Target, prefoldin subunit 4 from Protostomia: MASVAVSKDSLESDSDIHITLEDQQKINRFARHNAKWEELREDLKNKKGDLQNLEDASDDLLLVDDESAPIPFVVGEVFVHFNMEDAKEKLEEAKDKVKKDIEAIEAECTNIKTLMSDLKTQLYAKFGNSINLEAEEE

Starting minibinder: MKELIERLRYLKYKLEDFPEYQHIYDITKIYLKKLEALGDDEVDEELFSTAKYGLKEMMEIVEEAEERRANN

Co-folded model of the target and the binder:
């Protein structure tokens, strides 16, 4: 019957896609964006943990009854003692910095996902079923 | 020609450990199919040039991914 014709037409239709240099560049950019996206997700997770730790420390300072007691801070790899007022100020400065870092990372993540979505649309339009760009979604 | 095919086969082998790069694996298979379908006398300069560029870039991507795993 037509088994040979079906086999050949199906394979050549899928395998006759013409890959241009521009197409290859898009494939490479998608892969590099995906790697950067994963790196940023890990950074974001770590920064959100840092912020939670700083918020917990601020809450702990609210429970201190003796305002004259020295408060240990980690500066680099050593402890430095501050009075209550300086400790509160240092914690707020640290929280503000981490919040700004989080906002920057989130903005870059959004930009990368937009770039990847644009590339995904273009690559699927060209390659259809011959390429799988969804391997990481589930 | 045979060297390019051998290097693409090596890239395909390495990509089997990286399911997150399925799209690169798929493209590598397309290149191999097209190059292996050429006769010894056939020349497709655009295919050869594009595949050679793609091999270089995709191998770098995989090597960077391997380095990240080795450092973890």
């Amino acid at each position: 019957m037509a088994s040979v014709a079906v086999s050949k037409d199906s394979l050549e239709s899928d395998s006759d896609i013409h890959i241009t240099l521009e197409d290859q560049q898009k494939i490479n950019r998608f892969a590099r964006h995906n790697a950067k996206w994963e790196e940023l997700r890990e950074d974001l997770k770590n920064k959100k943990g840092d912020l939670q730790n700083l918020e917990d420390a601020s809450d702990d300072l609210l429970l201190v009854d003796d305002e004259s007691a020295p408060i240990p801070f980690v500066v680099g790899e050593v402890f430095v003692h501050f009075n209550m007022e300086d400790a509160k100020e240092k914690l707020e400065e640290a929280k503000d910095k981490v919040k700004k870092d989080i906002e920057a990372i989130e903005a870059e993540c959004t930009n990368i996902k937009t770039l990847m979505s644009d590339l995904k649309t273009q690559l699927y339009a060209k390659f259809g079923n011959s390429i799988n760009l969804e391997a990481e979604e589930e | 020609m045979k060297e390019l095919i051998e290097r693409l086969r090596y890239l395909k082998y390495k990509l089997e450990d990286f399911p997150e790069y399925q799209h690169i694996y798929d493209i590598t298979k397309i290149y191999l199919k097209k190059l292996e379908a050429l006769g010894d006398d056939e020349v497709d300069e655009e295919l050869f040039s594009t595949a050679k560029y793609g091999l270089k870039e995709m191998m770098e991507i995989v090597e960077e991914a391997e380095e990240r795993r080795a450092n973890n």

All structures and binding effects here are computed predictions, not measurements.

## Trial 1

Problem: What follows from changing the binder's glutamate 46 to serine, glutamate 57 to glutamine and glutamate 64 to aspartate?

Solution: Computed binding holds steady, so the starting design remains the incumbent, the best so far. On helix 3, Ser46 loses a hydrogen bond to target His18. Gln57 trades its salt bridge with target Arg32 for a hydrogen bond, and the shorter Asp64 loses Arg32 altogether. Binder Glu60 keeps its bridge, perhaps cushioning these losses.

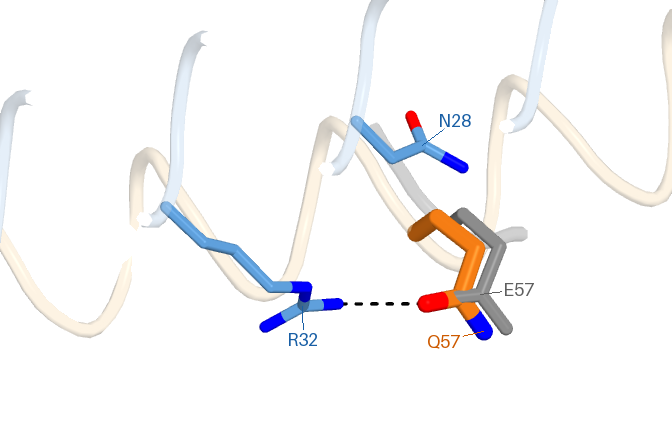
Glutamate 57 to glutamine near target Asn28 and Arg32, with the old side chain gray, the new orange and target residues blue. Only one of the repeated predictions is pictured each time, with dashes for its possible hydrogen bonds; a bond that most other predictions lack is treated as absent in the text.

## Trial 2

Problem: How does the binder fare with aspartate 26 to tryptophan, tyrosine 31 to phenylalanine and lysine 34 to phenylalanine?

Solution: Computed binding goes down sharply, with no reliable placement on the target. The original helix 2 residues hydrogen-bond to the target: Asp26 to Asn132's backbone, Tyr31 to Gln24, and Lys34 to the Ser15 and Ile17 backbones. The replacement rings probably cannot sustain that network.

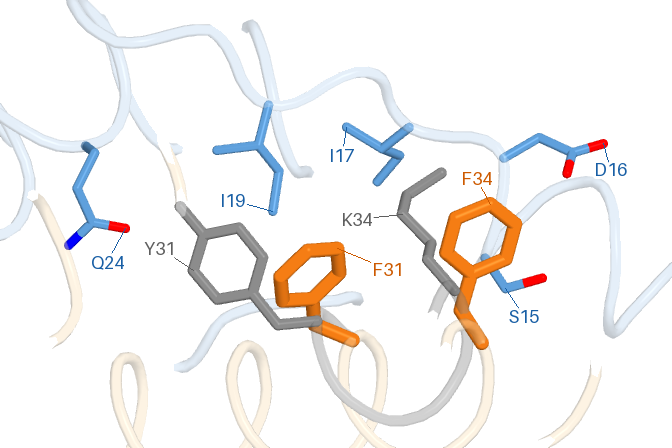
Lysine 34 and tyrosine 31 to phenylalanine, overlaid on the earlier pose near target Ser15, Ile17 and Gln24.

## Trial 3

Problem: What about binder glutamate 20 to lysine, tyrosine 31 to phenylalanine and arginine 68 to tyrosine?

Solution: The set is predicted to be harmless, and the incumbent stays. Phe31 loses its hydrogen bond but still lies against target Ile19 and Gln24, suggesting the hydroxyl is dispensable. New hydrogen bonds, from Lys20's backbone to target Asn34 and Tyr68 to target Asp43, may offset weakened contacts at binder Tyr21 and His23.

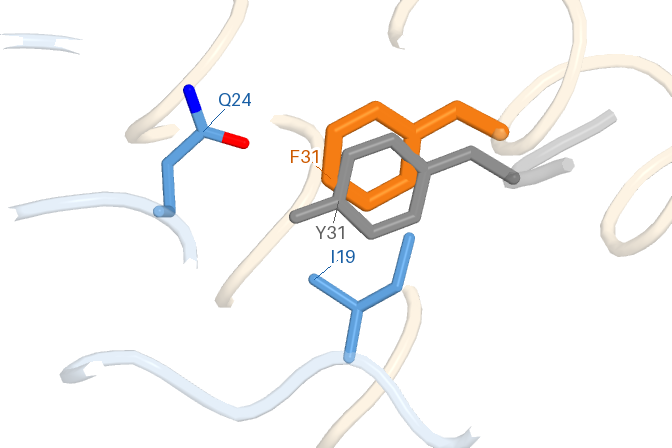
Tyrosine 31 to phenylalanine beside target Ile19 and Gln24.

## Trial 4

Problem: What happens with binder glutamate 20 to phenylalanine, threonine 50 to aspartate and glutamate 57 to aspartate?

Solution: These edits are expected to reduce affinity greatly. The binder shifts: position 50 leaves target Ile19 to hydrogen-bond with Gln25 and Asn28, Asp57 exchanges target Arg32 for Gln24, and Phe20 finds little contact. A charge may be unwelcome beside greasy Ile19.

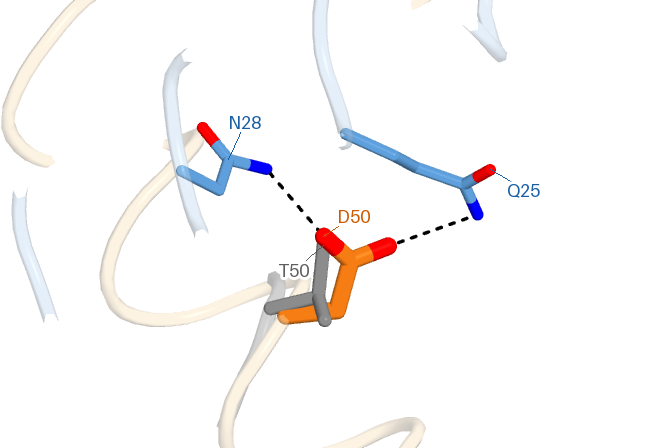
Threonine 50 to aspartate near target Gln25 and Asn28, with the old binder overlaid on the new pose.

## Trial 5

Problem: Where do binder glutamate 20 to glutamine, isoleucine 30 to methionine and glutamate 46 to histidine lead?

Solution: Computed binding goes up, and all three edits enter the new incumbent. Ile30 touched only target Ile19, whereas the longer, flexible Met30 also reaches Ile17 and Phe127, plausibly burying more hydrophobic surface. His46 keeps the hydrogen bond to target His18 and adds one to Ile19's backbone. Gln20 remains peripheral.

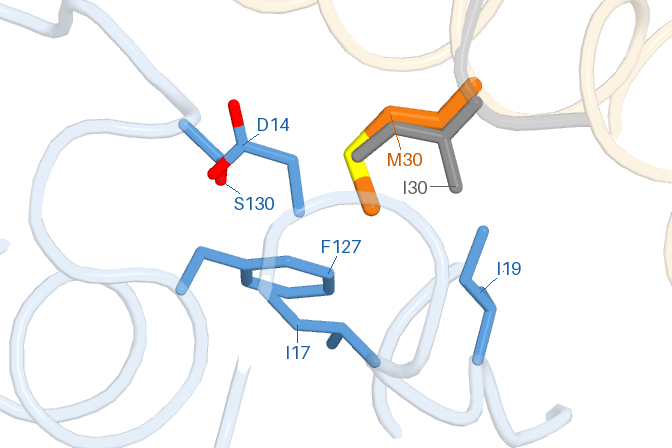
Isoleucine 30 to methionine among target Ile17, Ile19 and Phe127.

## Trial 6

Problem: What comes of binder aspartate 26 to glutamate, lysine 33 to methionine and glutamate 64 to lysine?

Solution: The combination is predicted to be very harmful. Glu26 loses the hydrogen bond to target Asn132, and Met33 lets go of target Ser15. Lys64 replaces a salt bridge to target Arg32 with a like charge, which may repel it.

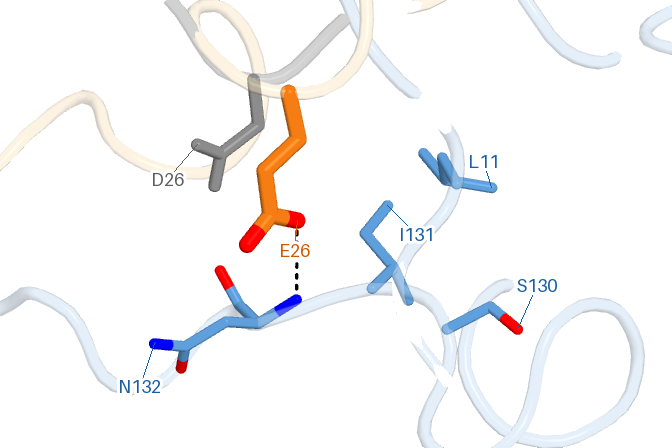
Aspartate 26 to glutamate near target Ser130, Ile131 and Asn132.

## Trial 7

Problem: How do binder lysine 14 to arginine, isoleucine 24 to leucine and threonine 50 to valine play out?

Solution: Together they are expected to enhance affinity, and this becomes the incumbent. Valine swaps threonine's hydroxyl for a methyl and extends contact from target Ile19 to Thr20 and Leu21. That nonpolar fit is a plausible cause, though not isolated. Leu24 keeps target Ala31, and Arg14, on helix 1, stays off the interface.

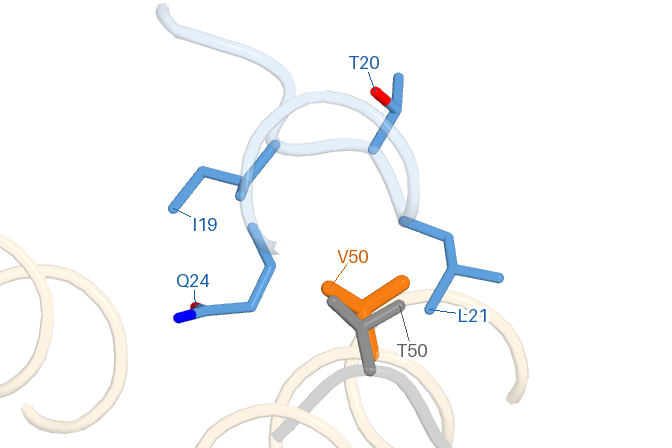
Threonine 50 to valine beside target Ile19, Thr20 and Leu21.

## Trial 8

Problem: What results from binder leucine 24 to asparagine, lysine 34 to arginine and glutamate 64 to serine?

Solution: Computed binding goes down steeply. Polar Asn24 only grazes target Ala31, and Ser64 loses target Arg32. Arg34 moves a backbone hydrogen bond from target Ser15 to Asp14, while binder Met30 loses target Ile17. Looser hydrophobic packing may be responsible.

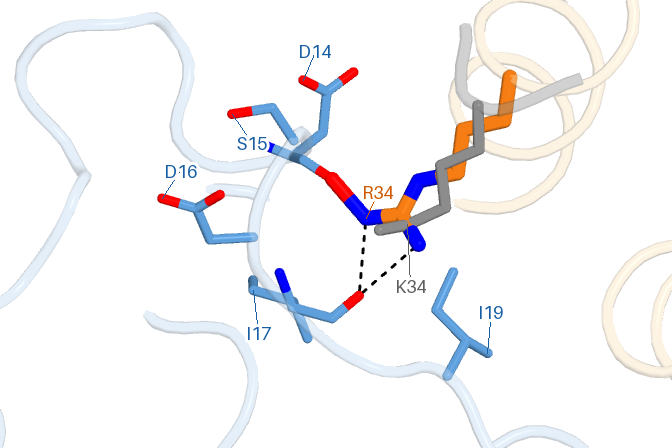
Lysine 34 to arginine near target Asp14, Ser15 and Ile17.

## Trial 9

Problem: What about binder tyrosine 21 to histidine, tyrosine 25 to glutamate and aspartate 40 to proline?

Solution: Computed binding hardly moves, so the incumbent stands. In the loop, His21 rests on target Ala31 as tyrosine did, so a smaller ring seems sufficient. Positions 25 and 40 make no lasting contact before or after.

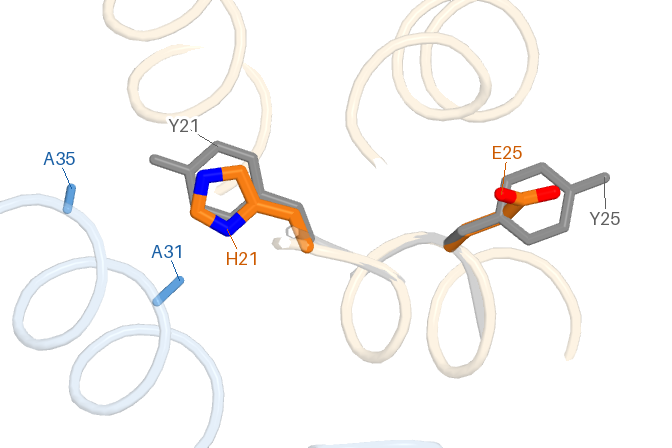
Tyrosine 21 to histidine and tyrosine 25 to glutamate, with target Ala31 and Ala35.

## Trial 10

Problem: What follows from binder tyrosine 21 to lysine, leucine 24 to tyrosine and glutamate 64 to tyrosine?

Solution: The edits are predicted to be strongly harmful, despite new hydrogen bonds from Tyr24 to target Asn28 and Tyr64 to target Glu39. Lys21 leaves target Ala31, and binder positions 60 and 64 both lose their bridges to target Arg32. Binder His23 also loses target Ile27, perhaps displaced by bulky Tyr24.

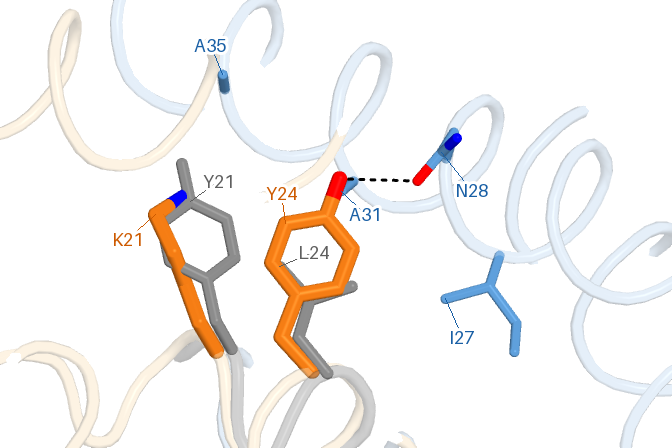
Leucine 24 to tyrosine and tyrosine 21 to lysine, with target Ile27, Asn28 and Ala31.

## Trial 11

Problem: How does the binder respond to leucine 24 to isoleucine, isoleucine 27 to leucine and glycine 54 to asparagine?

Solution: Computed binding goes down drastically, leaving no trustworthy pose. Ile24 served in earlier designs, so suspicion falls on the others. Binder Ile27 nestles against target Ile19, Ile27 and Phe127, where leucine's branching may fit poorly. Gly54 skims target Gln24 and may leave no room for a side chain.

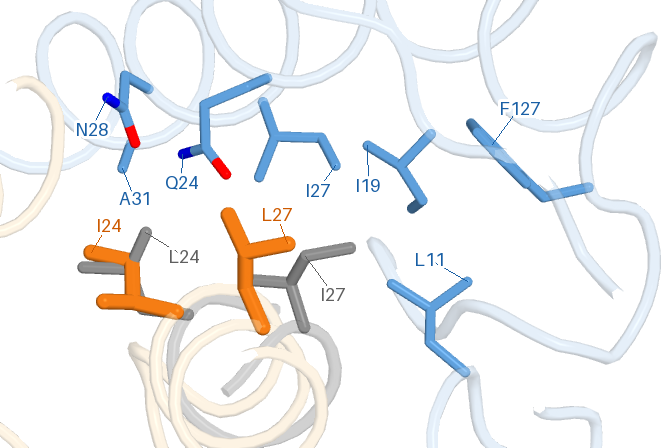
Isoleucine 27 to leucine and leucine 24 to isoleucine, with target Ile19, Ile27, Ala31 and Phe127.

## Trial 12

Problem: What happens with binder glutamine 22 to glutamate, histidine 23 to phenylalanine and glycine 54 to isoleucine?

Solution: This set is expected to reduce affinity severely, and the binder's placement becomes uncertain. Gln22 lay against target Asn132. His23 touched target Phe30, Ala31 and Leu133 and hydrogen-bonded to Ile27's backbone, which a phenyl ring cannot do. Crowding at position 54 could also explain the loss.

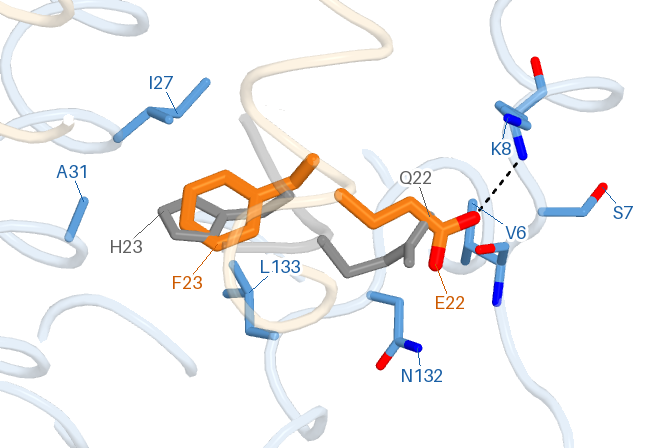
Histidine 23 to phenylalanine and glutamine 22 to glutamate, with target Ile27, Ala31, Asn132 and Leu133.

## Trial 13

Problem: What comes of binder glutamate 6 to arginine, tyrosine 21 to phenylalanine and aspartate 41 to glycine?

Solution: These are predicted to be harmless but no better than the incumbent. Phe21 preserves the ring contact with target Ala31, and positions 6 and 41 lie outside the interface. Binder Lys33 loses a salt bridge to target Asp14 at no apparent cost.

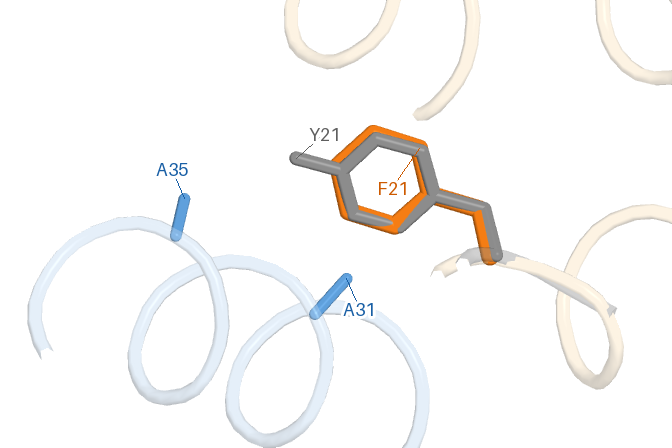
Tyrosine 21 to phenylalanine near target Ala31 and Ala35.

## Trial 14

Problem: Where do binder isoleucine 27 to leucine, tyrosine 31 to tryptophan and glycine 54 to tryptophan lead?

Solution: Computed binding goes down a long way, with no dependable pose. Tyr31 and Gly54 both adjoin target Gln24, so two tryptophans probably overfill that space. Leu27 again accompanies a replacement of Gly54, so their effects cannot be separated.

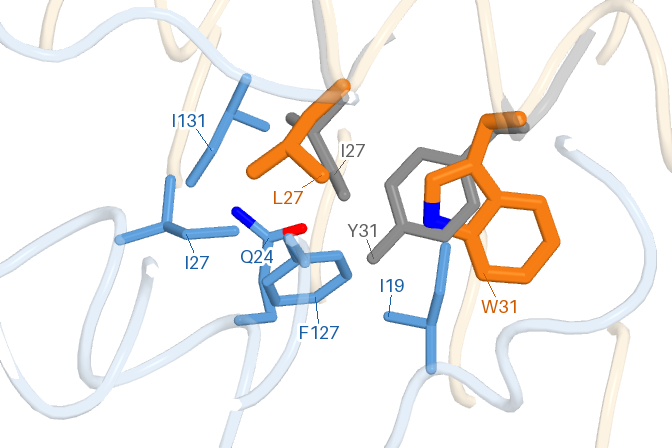
Isoleucine 27 to leucine and tyrosine 31 to tryptophan, overlaid on the earlier pose near target Ile19, Gln24 and Phe127.

## Trial 15

Problem: What about binder aspartate 26 to leucine, tyrosine 31 to phenylalanine and valine 50 to aspartate?

Solution: The trio is predicted to be very harmful, and no convincing complex emerges. Phe31 was tolerated in trial 3, making the others likelier causes. Leu26's side chain cannot hydrogen-bond to target Asn132, and Asp50 brings charge to valine's place against target Ile19 and Leu21.

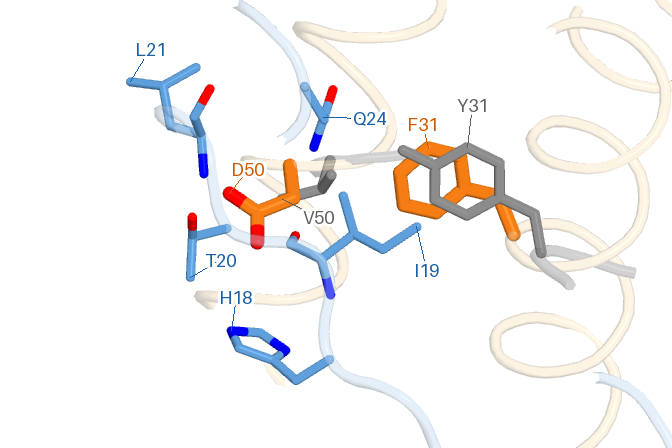
Valine 50 to aspartate and tyrosine 31 to phenylalanine, with target Ile19, Thr20, Leu21 and Gln24.

## Trial 16

Problem: What results from binder glutamine 20 to histidine, aspartate 26 to glutamate and glutamate 64 to arginine?

Solution: Computed binding goes down, although His20 gains hydrogen bonds to target Glu38 and Glu136. Glu26 keeps aspartate's contacts this time, but binder Gln22 and His23 lose hold of target Asn132. Arg64 forfeits the bridge to target Arg32 and may repel it.

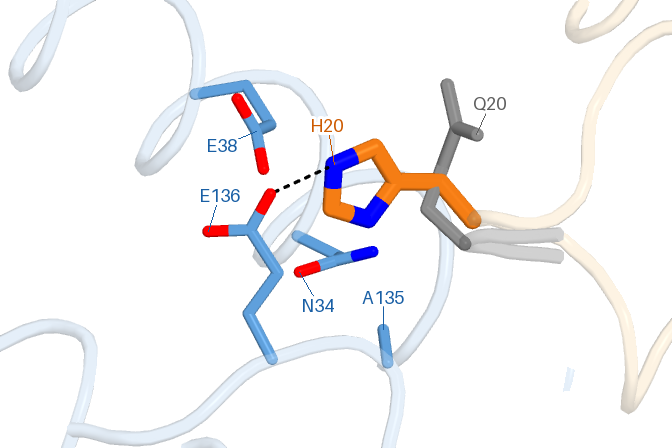
Glutamine 20 to histidine near target Glu38 and Glu136.

## What the target wants

The best design overall carries the edits of trials 5 and 7: MKELIERLRYLKYRLEDFPQYQHLYDITKMYLKKLEALGDDEVDEHLFSVAKYGLKEMMEIVEEAEERRANN

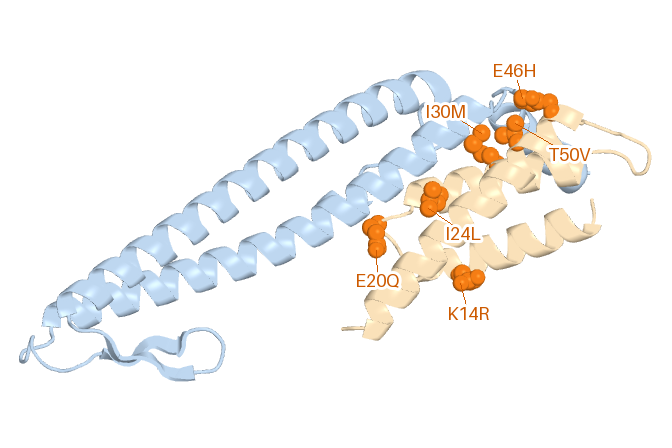
The final complex, target pale blue and binder pale orange, with side chains changed from the start as orange spheres.

The predictions favor hydrophobic cover for target Ile17, Ile19, Leu21 and Phe127, supplied by binder Ile27, Met30 and Val50, with tyrosine or phenylalanine at 31. Over target Ala31, they favor a ring at binder position 21 and leucine or isoleucine at 24.

Around these, they favor binder His23, Asp26, Lys34 and His46 hydrogen-bonding to the target's backbone, and glutamates at 57, 60 and 64 facing target Arg32, though not every bridge seems essential.

Because edits came in groups, the cautions are inferences: avoid aspartate at binder position 50, positive charge at 64, nonpolar replacements at 23 or 26, and added bulk at Gly54.